# Mutational analysis of an antibody Fv designed against UPF0146 protein AKJ37_00100

The target was UPF0146 protein AKJ37_00100, from candidate division MSBL1.

Target sequence: MAQWISENYSTADKIIEIGIGNTPQVISKLKEELENCELIATDIRKVDTPEGVKSVKDDITKPELSFYENADLIFSIRPPPDLHPQLNKIARRVKGDLLIKPADSEESPSWGELVNYRGAAFYILKLS

Starting Fv, with each chain numbered sequentially: VH: QVQLQQSGPELVRPGASVKMSCKASGYTFTFKQSHWVKQRPGQALEWIGMIRAGKNEITLNQKFRGKATLNVDKSSNTAYMQLSSLTSEDSAVYYCARKDVSIYYWGQGTTLTVSS VL: DIQMTQSPASLSASVGETVTITCRASENIADFLTWYQQKQGKSPQLLVYNANKLLEGVPSRFSGSGSGTQFSLKINSLQPEDFGGYFCQHDVRSPLTFGGGTKLEVK

Folding the sequences together gives this model.
């Protein structure tokens, strides 16, 4: 997934991960591959992020939309399916592309295009 | 390192237009955002707007709609701002700034004097 | 628009003293805050980005702190070259706005 993002968003200005939790592997890879891109990670808790990644505490059920302004891509890894509508709403409000990697095929969003990349499956919704 | 060189001072009459430039030099780089800022003597800085070079998207402060026009020439790595219908209120120092991730790089400023 | 309220507007101090300048945002701006020094007649010079990250080459006597709506710039053991203007900036959304500035003068 990280490499797909690096290839398809190589000129991006701003990329945001929602719900980074304790799994910084994707955004760390993006930091290595996308030197001129602002990288932001959000979570409902204050979490430590890799150097060069901005950490933001935000609850997407009551989001501060300013944090998402001008995002070229918003992505979330294994979000609870009941948050899929809220992720969609945020992305539509700021007109940023949305990428969701579900936990499995049973938790796939009802919208977006399926991407199969090197054995990984995720969904992209192009809104920009 | 990165250097932003702005065009020289301008002395113009009310009602005229002026076009300022901001050329980046130094390392080969790609700036995603080029910003313009106004500072009148003894006053705080005021954001005019920005252009996102990758998408060629312009965002202006509402106060400067119809006043400022922004452009970027990626081949010469130069940002431009045109100010129209000049009045004495437009007399100020104008800065360009370029954002790379979280760091802003500033030009030396262009002084505009609008005098009748 | 997000208002940036900076205090104090002016401050007198002696070389060797420690001073603190504050900036308050009217809305939560997380860590999207930058501190600048501006000498009279000069362009802004970036000191601190992301609220607390010191730009390479800036003396370690400068430090930034805060998050959300309350921010501080601290200058330990003032040096003669530290006197001048200081202001904050947010870039969480358009329009970007700046603090009104603090004039740091020698006592």
């Amino acid at each position: 997934m990280a490499q797909w993002i690096s290839e398809n968003y190589s000129t991006a200005d701003k990329i945001i991960e929602i719900g980074i939790g304790n799994t910084p592997q994707v955004i760390s890879k993006l930091k290595e591959e996308l030197e001129n891109c602002e990288l932001i990670a959000t979570d409902i808790r204050k979490v430590d992020t890799p150097e060069g990644v901005k950490s933001v505490k935000d609850d997407i059920t009551k989001p501060e939309l300013s944090f998402y302004e001008n995002a070229d891509l918003i992505f979330s890894i294994r979000p609870p399916p009941d948050l899929h509508p809220q992720l969609n709403k945020i992305a539509r409000r700021v007109k940023g592309d949305l990428l969701i990697k579900p936990a499995d095929s049973e938790e796939s969003p009802s919208w977006g295009e399926l991407v199969n990349y090197r054995g990984a499956a995720f969904y992209i919704l192009k809104l920009s | 390192q990165v250097q932003l060189q702005q065009s020289g001072p301008e002395l113009v009459r009310p009602g005229a237009s002026v076009k300022m430039s901001c050329k980046a030099s130094g390392y080969t780089f790609t700036f995603k955002q080029s910003h313009w800022v106004k500072q009148r003597p003894g006053q705080a800085l005021e954001w005019i707007g920005m252009i996102r070079a990758g998408k060629n998207e312009i965002t202006l402060n509402q106060k400067f709609r119809g006043k400022a026009t922004l452009n970027v020439d990626k081949s010469s790595n130069t940002a431009y701002m045109q100010l129209s219908s000049l009045t004495s209120e437009d007399s100020a120092v104008y800065y360009c700034a370029r954002k790379d991730v979280s760091i802003y790089y500033w030009g030396q400023g262009t002084t505009l004097t609008v005098s009748s | 628009d997000i208002q940036m309220t900076q205090s104090p507007a002016s401050l007198s101090a002696s070389v060797g003293e420690t001073v603190t300048i504050t900036c308050r945002a009217s809305e939560n701006i997380a860590d999207f805050l930058t501190w600048y020094q501006q000498k009279q007649g000069k362009s802004p010079q970036l000191l601190v980005y992301n609220a607390n990250k010191l730009l390479e080459g800036v003396p370690s006597r400068f430090s930034g702190s805060g998050s959300g709506t309350q921010f501080s710039l601290k200058i330990n053991s003032l040096q003669p070259e530290d006197f001048g203007g200081y202001f904050c900036q947010h870039d969480v959304r358009s329009p970007l706005t700046f603090g009104g500035g603090t004039k740091l003068e020698v006592k």

All structures and binding effects described here were predicted computationally, and none was measured.

## CDR-H2 and the light-chain loops

The first variant, heavy-chain R52N in CDR-H2, was expected to reduce affinity greatly relative to the starting design. The arginine had formed salt bridges with target D13 and D72 and a hydrogen bond to the backbone of target N70. Asparagine offered only a hydrogen bond to D13, and the backbone hydrogen bond between light-chain S94 and target E69 was also lost. A short, neutral side chain probably could neither span these aspartates nor offset their charge. The starting sequence remained the working design.

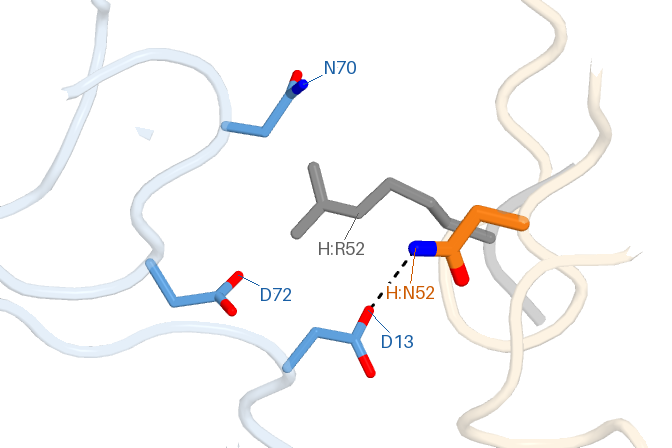
Heavy-chain R52N is shown with the old side chain in gray, the new one in orange, and target D13, N70 and D72 in blue. Here and below, any dashes link polar atoms that lie close in one sampled model; some don't hold up in repeat predictions, and the text doesn't count them.

With light-chain K53Y in CDR-L2, computed binding went down. The lysine had only grazed target E51, whereas tyrosine packed against it, and heavy-chain D100 settled against target N36. However, the hydrogen bonds from light-chain N50 to target K54 and from light-chain S94 to target E69 disappeared, and heavy-chain K99 came near the like charge of target K54. These costs, with the removal of a positive charge near E51, may have outweighed the added packing.

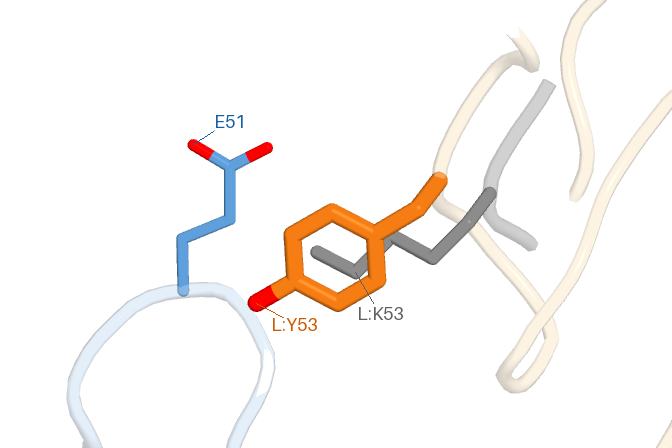
Light-chain K53Y is shown beside target E51.

Combining heavy-chain R52S with light-chain F32Q sent computed binding sharply down. The variant could not be placed reliably on the target, so its contacts were unknown. It lacked both the arginine that had engaged target D13, N70 and D72 and the CDR-L1 ring that had rested on target I40, K54, V56 and F67. Glutamine seemed a poor match for that largely nonpolar patch, but its effect could not be separated from the loss of arginine.

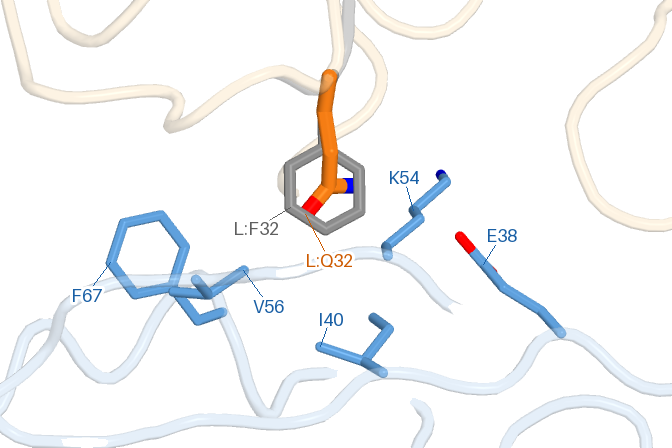
Light-chain F32Q is shown with target E38, I40, K54, V56 and F67.

The light-chain pair A30M and V92Q was expected to reduce affinity substantially. In the working design, A30 of CDR-L1 lay against target V56 and F67, and V92 of CDR-L3 against target S66 and F67. No dependable model of the new complex emerged. Methionine may have been too large for the alanine's space, or glutamine too polar for the surface around F67, but neither mutation was examined alone.

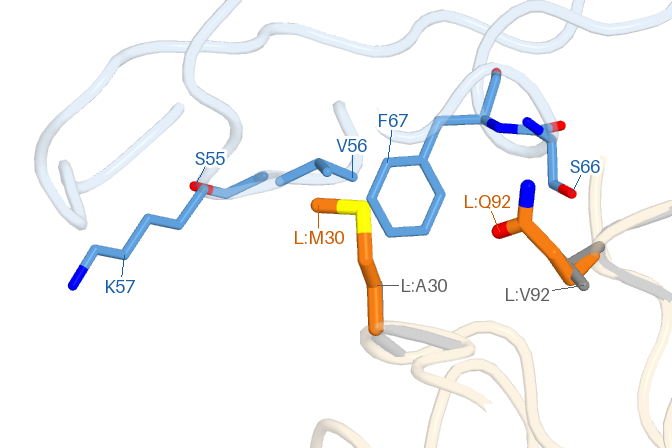
Light-chain V92Q and A30M are superimposed on the earlier design's pose, with target S55, V56, K57, S66 and F67.

## CDR-H1, CDR-H2 and CDR-L3

Heavy-chain E57L, in CDR-H2, lowered computed binding. Neither the glutamate nor the leucine made a persistent contact with the target, so the contacts did not explain the decline.

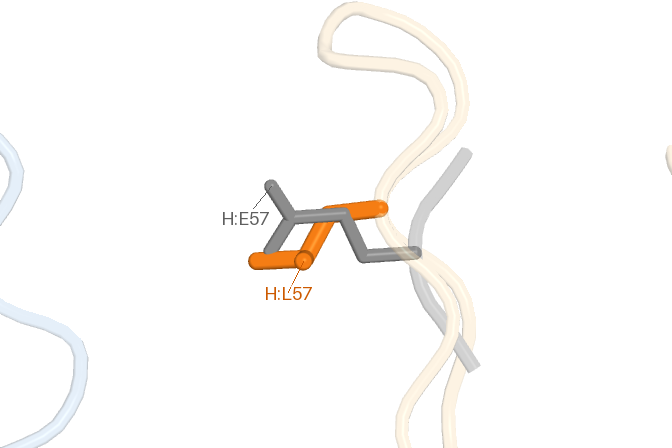
Heavy-chain E57L is shown with no target residue near enough to draw.

For heavy-chain R52H, computed binding went down by a wide margin. Histidine packed against target D13 and hydrogen-bonded to it, but the salt bridges to D13 and D72 and the bond to the N70 backbone were gone. Light-chain S94 again lost its backbone hydrogen bond to target E69. Since histidine is shorter than arginine and mostly uncharged at neutral pH, the result suggested, as R52N had, that a hydrogen bond to D13 could not replace the charged network.

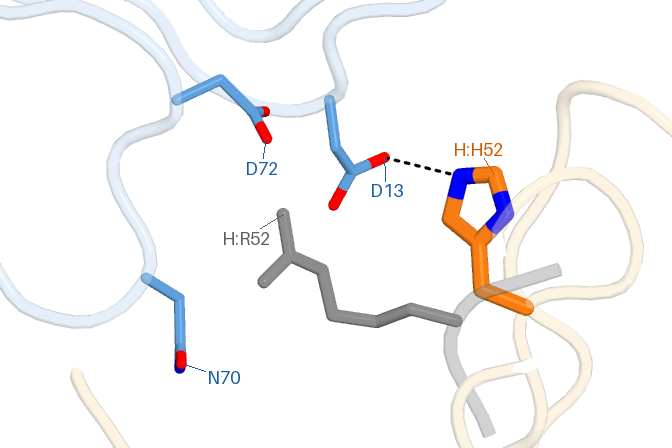
Heavy-chain R52H is shown facing target D13, N70 and D72.

The CDR-H1 mutation heavy-chain Q33K was expected to reduce affinity severely. Glutamine had hydrogen-bonded to target D13, and although lysine might in principle have paired with that aspartate, the variant's binding arrangement could not be predicted with confidence. One possibility was that another positive charge fitted poorly where heavy-chain K32 and R52 already converged on D13.

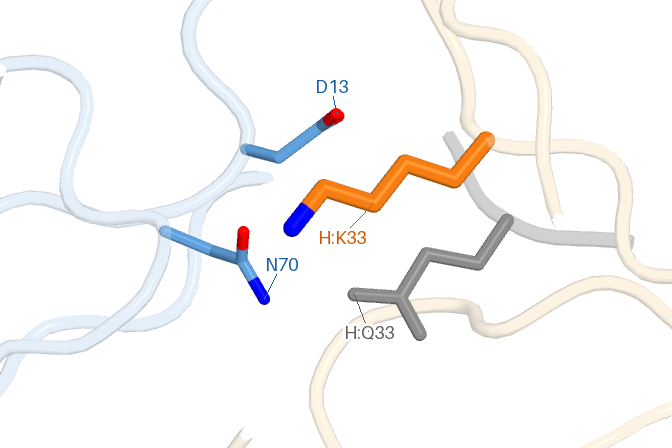
Heavy-chain Q33K is shown with target D13 and N70.

Light-chain R93K, in CDR-L3, left computed binding essentially unchanged. Arginine had both packed against target S66 and hydrogen-bonded to it, while lysine kept only the packing. The hydrogen bond therefore appeared to contribute little. The mutation was not adopted, and the working design was still the starting sequence.

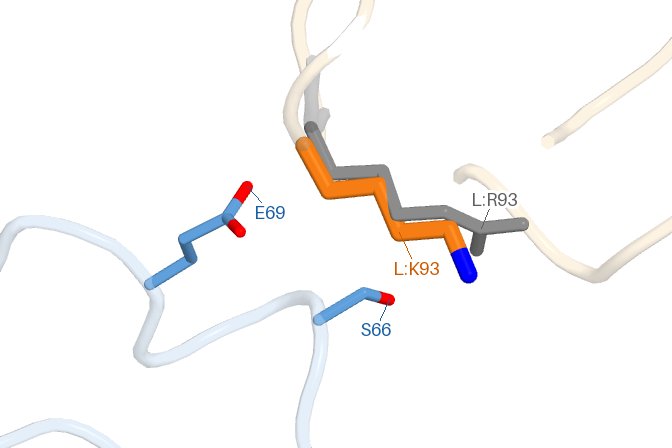
Light-chain R93K is shown next to target S66 and E69.

## The margins of the interface

Computed binding went up with light-chain D31T in CDR-L1. The aspartate had made only glancing contact with target S55, and threonine had no consistent partner, but a hydrogen bond appeared between heavy-chain S102 and target K54. The benefit may have been indirect, arising from a small adjustment of the loops or from removing a negative charge near a target surface rich in acidic residues. This variant became the working design.

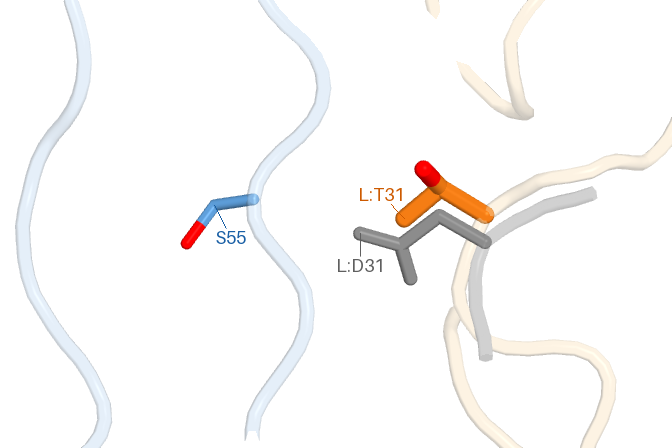
Light-chain D31T is shown near target S55.

Heavy-chain G54A and D100N together were expected to enhance affinity. In CDR-H2, the glycine had lacked a regular target contact, and alanine just reached target T11. In CDR-H3, the aspartate had merely brushed target N36, whereas asparagine packed against it and formed a hydrogen bond. An amide can both donate and accept hydrogen bonds, which plausibly suited N36, while alanine may have stiffened its loop. Their contributions were not separated, and both mutations were carried forward.

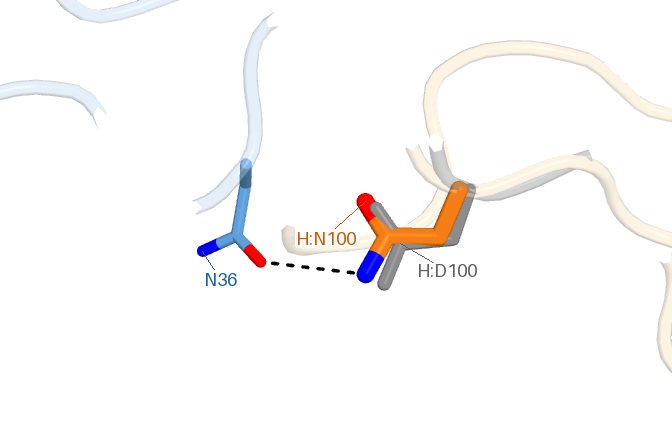
Heavy-chain D100N is shown with target N36.

When heavy-chain Y27I and A53I were introduced, computed binding went up. Neither position, in CDR-H1 and CDR-H2 respectively, held a lasting contact with the target before or after mutation. The one new contact was made by heavy-chain F29, which now packed against target N36. Altered packing within the loops may have repositioned that ring, although the gain could not be assigned to either isoleucine. Both entered the working design.

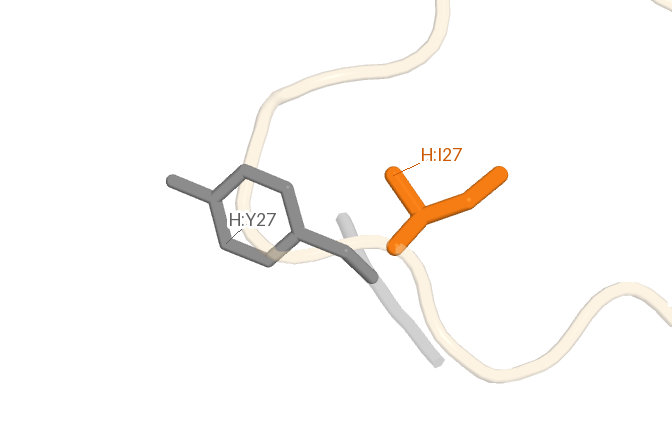
Heavy-chain Y27I is shown without target residues, none being close enough to include.

## Residues facing target D13 and K54

A variant carrying heavy-chain R52H and light-chain N50S was expected to reduce affinity greatly. Histidine made only marginal contact with target D13 and D72, giving up the arginine's salt bridges and its hold on target N70. In CDR-L2, serine scarcely reached target K54, to which asparagine had hydrogen-bonded. Heavy-chain F29 also parted from target N36, light-chain F32 parted from target V56, and light-chain S94 lost a hydrogen bond to target E69. The earlier result for R52H alone suggested that it could account for much of the decline, leaving the cost of N50S uncertain.

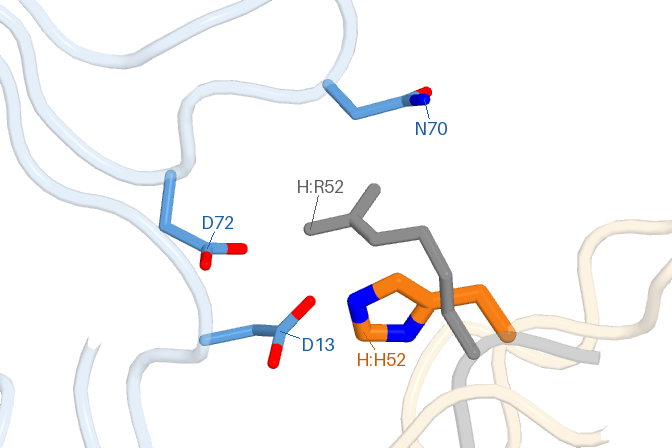
Heavy-chain R52H is shown among target D13, N70 and D72.

The heavy-chain mutations K32D and S102D brought computed binding down. In the working design, K32 hydrogen-bonded to the backbone of target T11 and A12 and lay against target D13 and N36; aspartate retained only a faint contact with D13. At position 102, serine had lightly touched target E38 and K54, and aspartate formed a salt bridge with K54 while sitting near the like charge of E38. Heavy-chain F31 gained packing against target T11, but heavy-chain N100 lost its packing against target N36, and light-chain N50 its hydrogen bond to target K54. Both new carboxylates thus had acidic neighbors, and the added salt bridge apparently did not compensate for the combined losses.

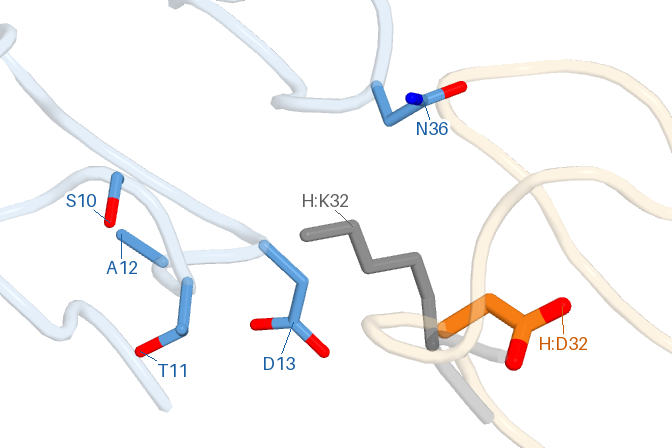
Heavy-chain K32D is shown with target S10, T11, A12, D13 and N36.

With heavy-chain R52K and light-chain T31R, computed binding went down steeply. Lysine preserved the salt bridge to target D72 and the hydrogen bond to the N70 backbone, but only packed against D13. Its compact amino group may have been unable to bridge the aspartates as arginine's broad guanidinium group did. Meanwhile, light-chain position 31 exchanged a slight contact with target K54 for a potentially repulsive approach to target K46. Either mutation could have contributed, and neither was kept.

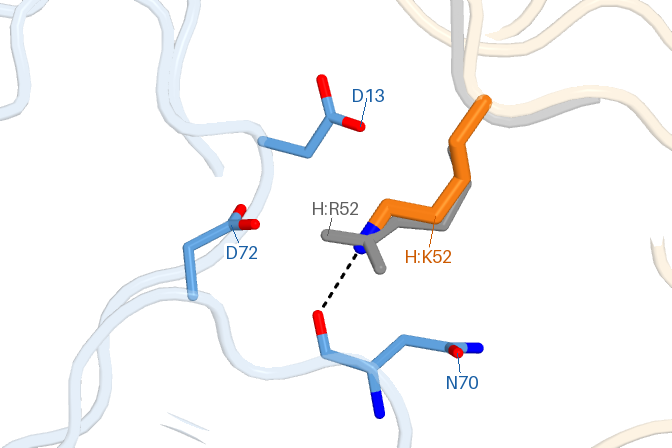
Heavy-chain R52K is shown alongside target D13, N70 and D72.

## The interface as a whole

The best design carried light-chain D31T and heavy-chain Y27I, A53I, G54A and D100N. Together these mutations were expected to enhance affinity greatly over the starting Fv, and the interface was predicted with confidence.

Final sequence: VH: QVQLQQSGPELVRPGASVKMSCKASGITFTFKQSHWVKQRPGQALEWIGMIRIAKNEITLNQKFRGKATLNVDKSSNTAYMQLSSLTSEDSAVYYCARKNVSIYYWGQGTTLTVSS VL: DIQMTQSPASLSASVGETVTITCRASENIATFLTWYQQKQGKSPQLLVYNANKLLEGVPSRFSGSGSGTQFSLKINSLQPEDFGGYFCQHDVRSPLTFGGGTKLEVK

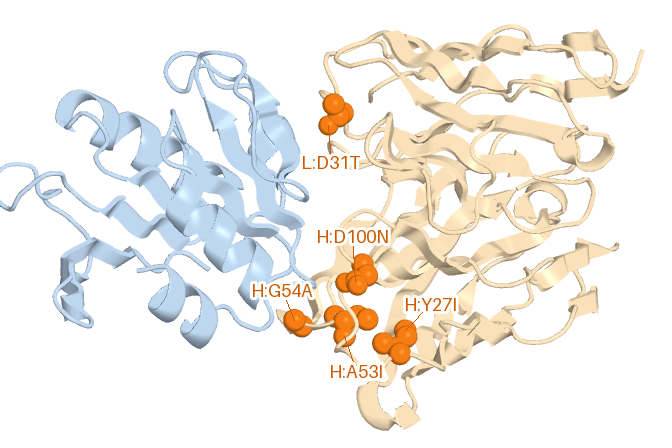
The final complex is shown with the target in pale blue, the binder in pale orange, and side chains that differ from the start as orange spheres.

The predictions favored a binder that met the target's acidic residues with well-placed positive charges. The clearest preference was for arginine at heavy-chain position 52, spanning target D13, N70 and D72. It was accompanied by heavy-chain lysines at position 32, beside target T11 to D13, at position 55, paired with D72, and at position 99, paired with E38. Around target N36, the favored design presented the neutral amide of heavy-chain N100 and the nonpolar side chains of heavy-chain F29 and V101.

On the light-chain side, the favored design kept aromatic F32 and compact, nonpolar A30 and V92 around target F67, although these positions were changed only in paired mutations. Light-chain N50, K53 and S94 supplied polar contacts to target K54, E51 and E69, respectively. Light-chain position 31 did better with threonine than with aspartate, and position 93 accepted either arginine or lysine.

The predictions argued against replacing heavy-chain R52 and against heavy-chain Q33K, heavy-chain E57L and light-chain K53Y. Less directly, they disfavored longer or more polar side chains against target F67, new acidic residues beside target D13 and E38, and a new basic residue near target K46.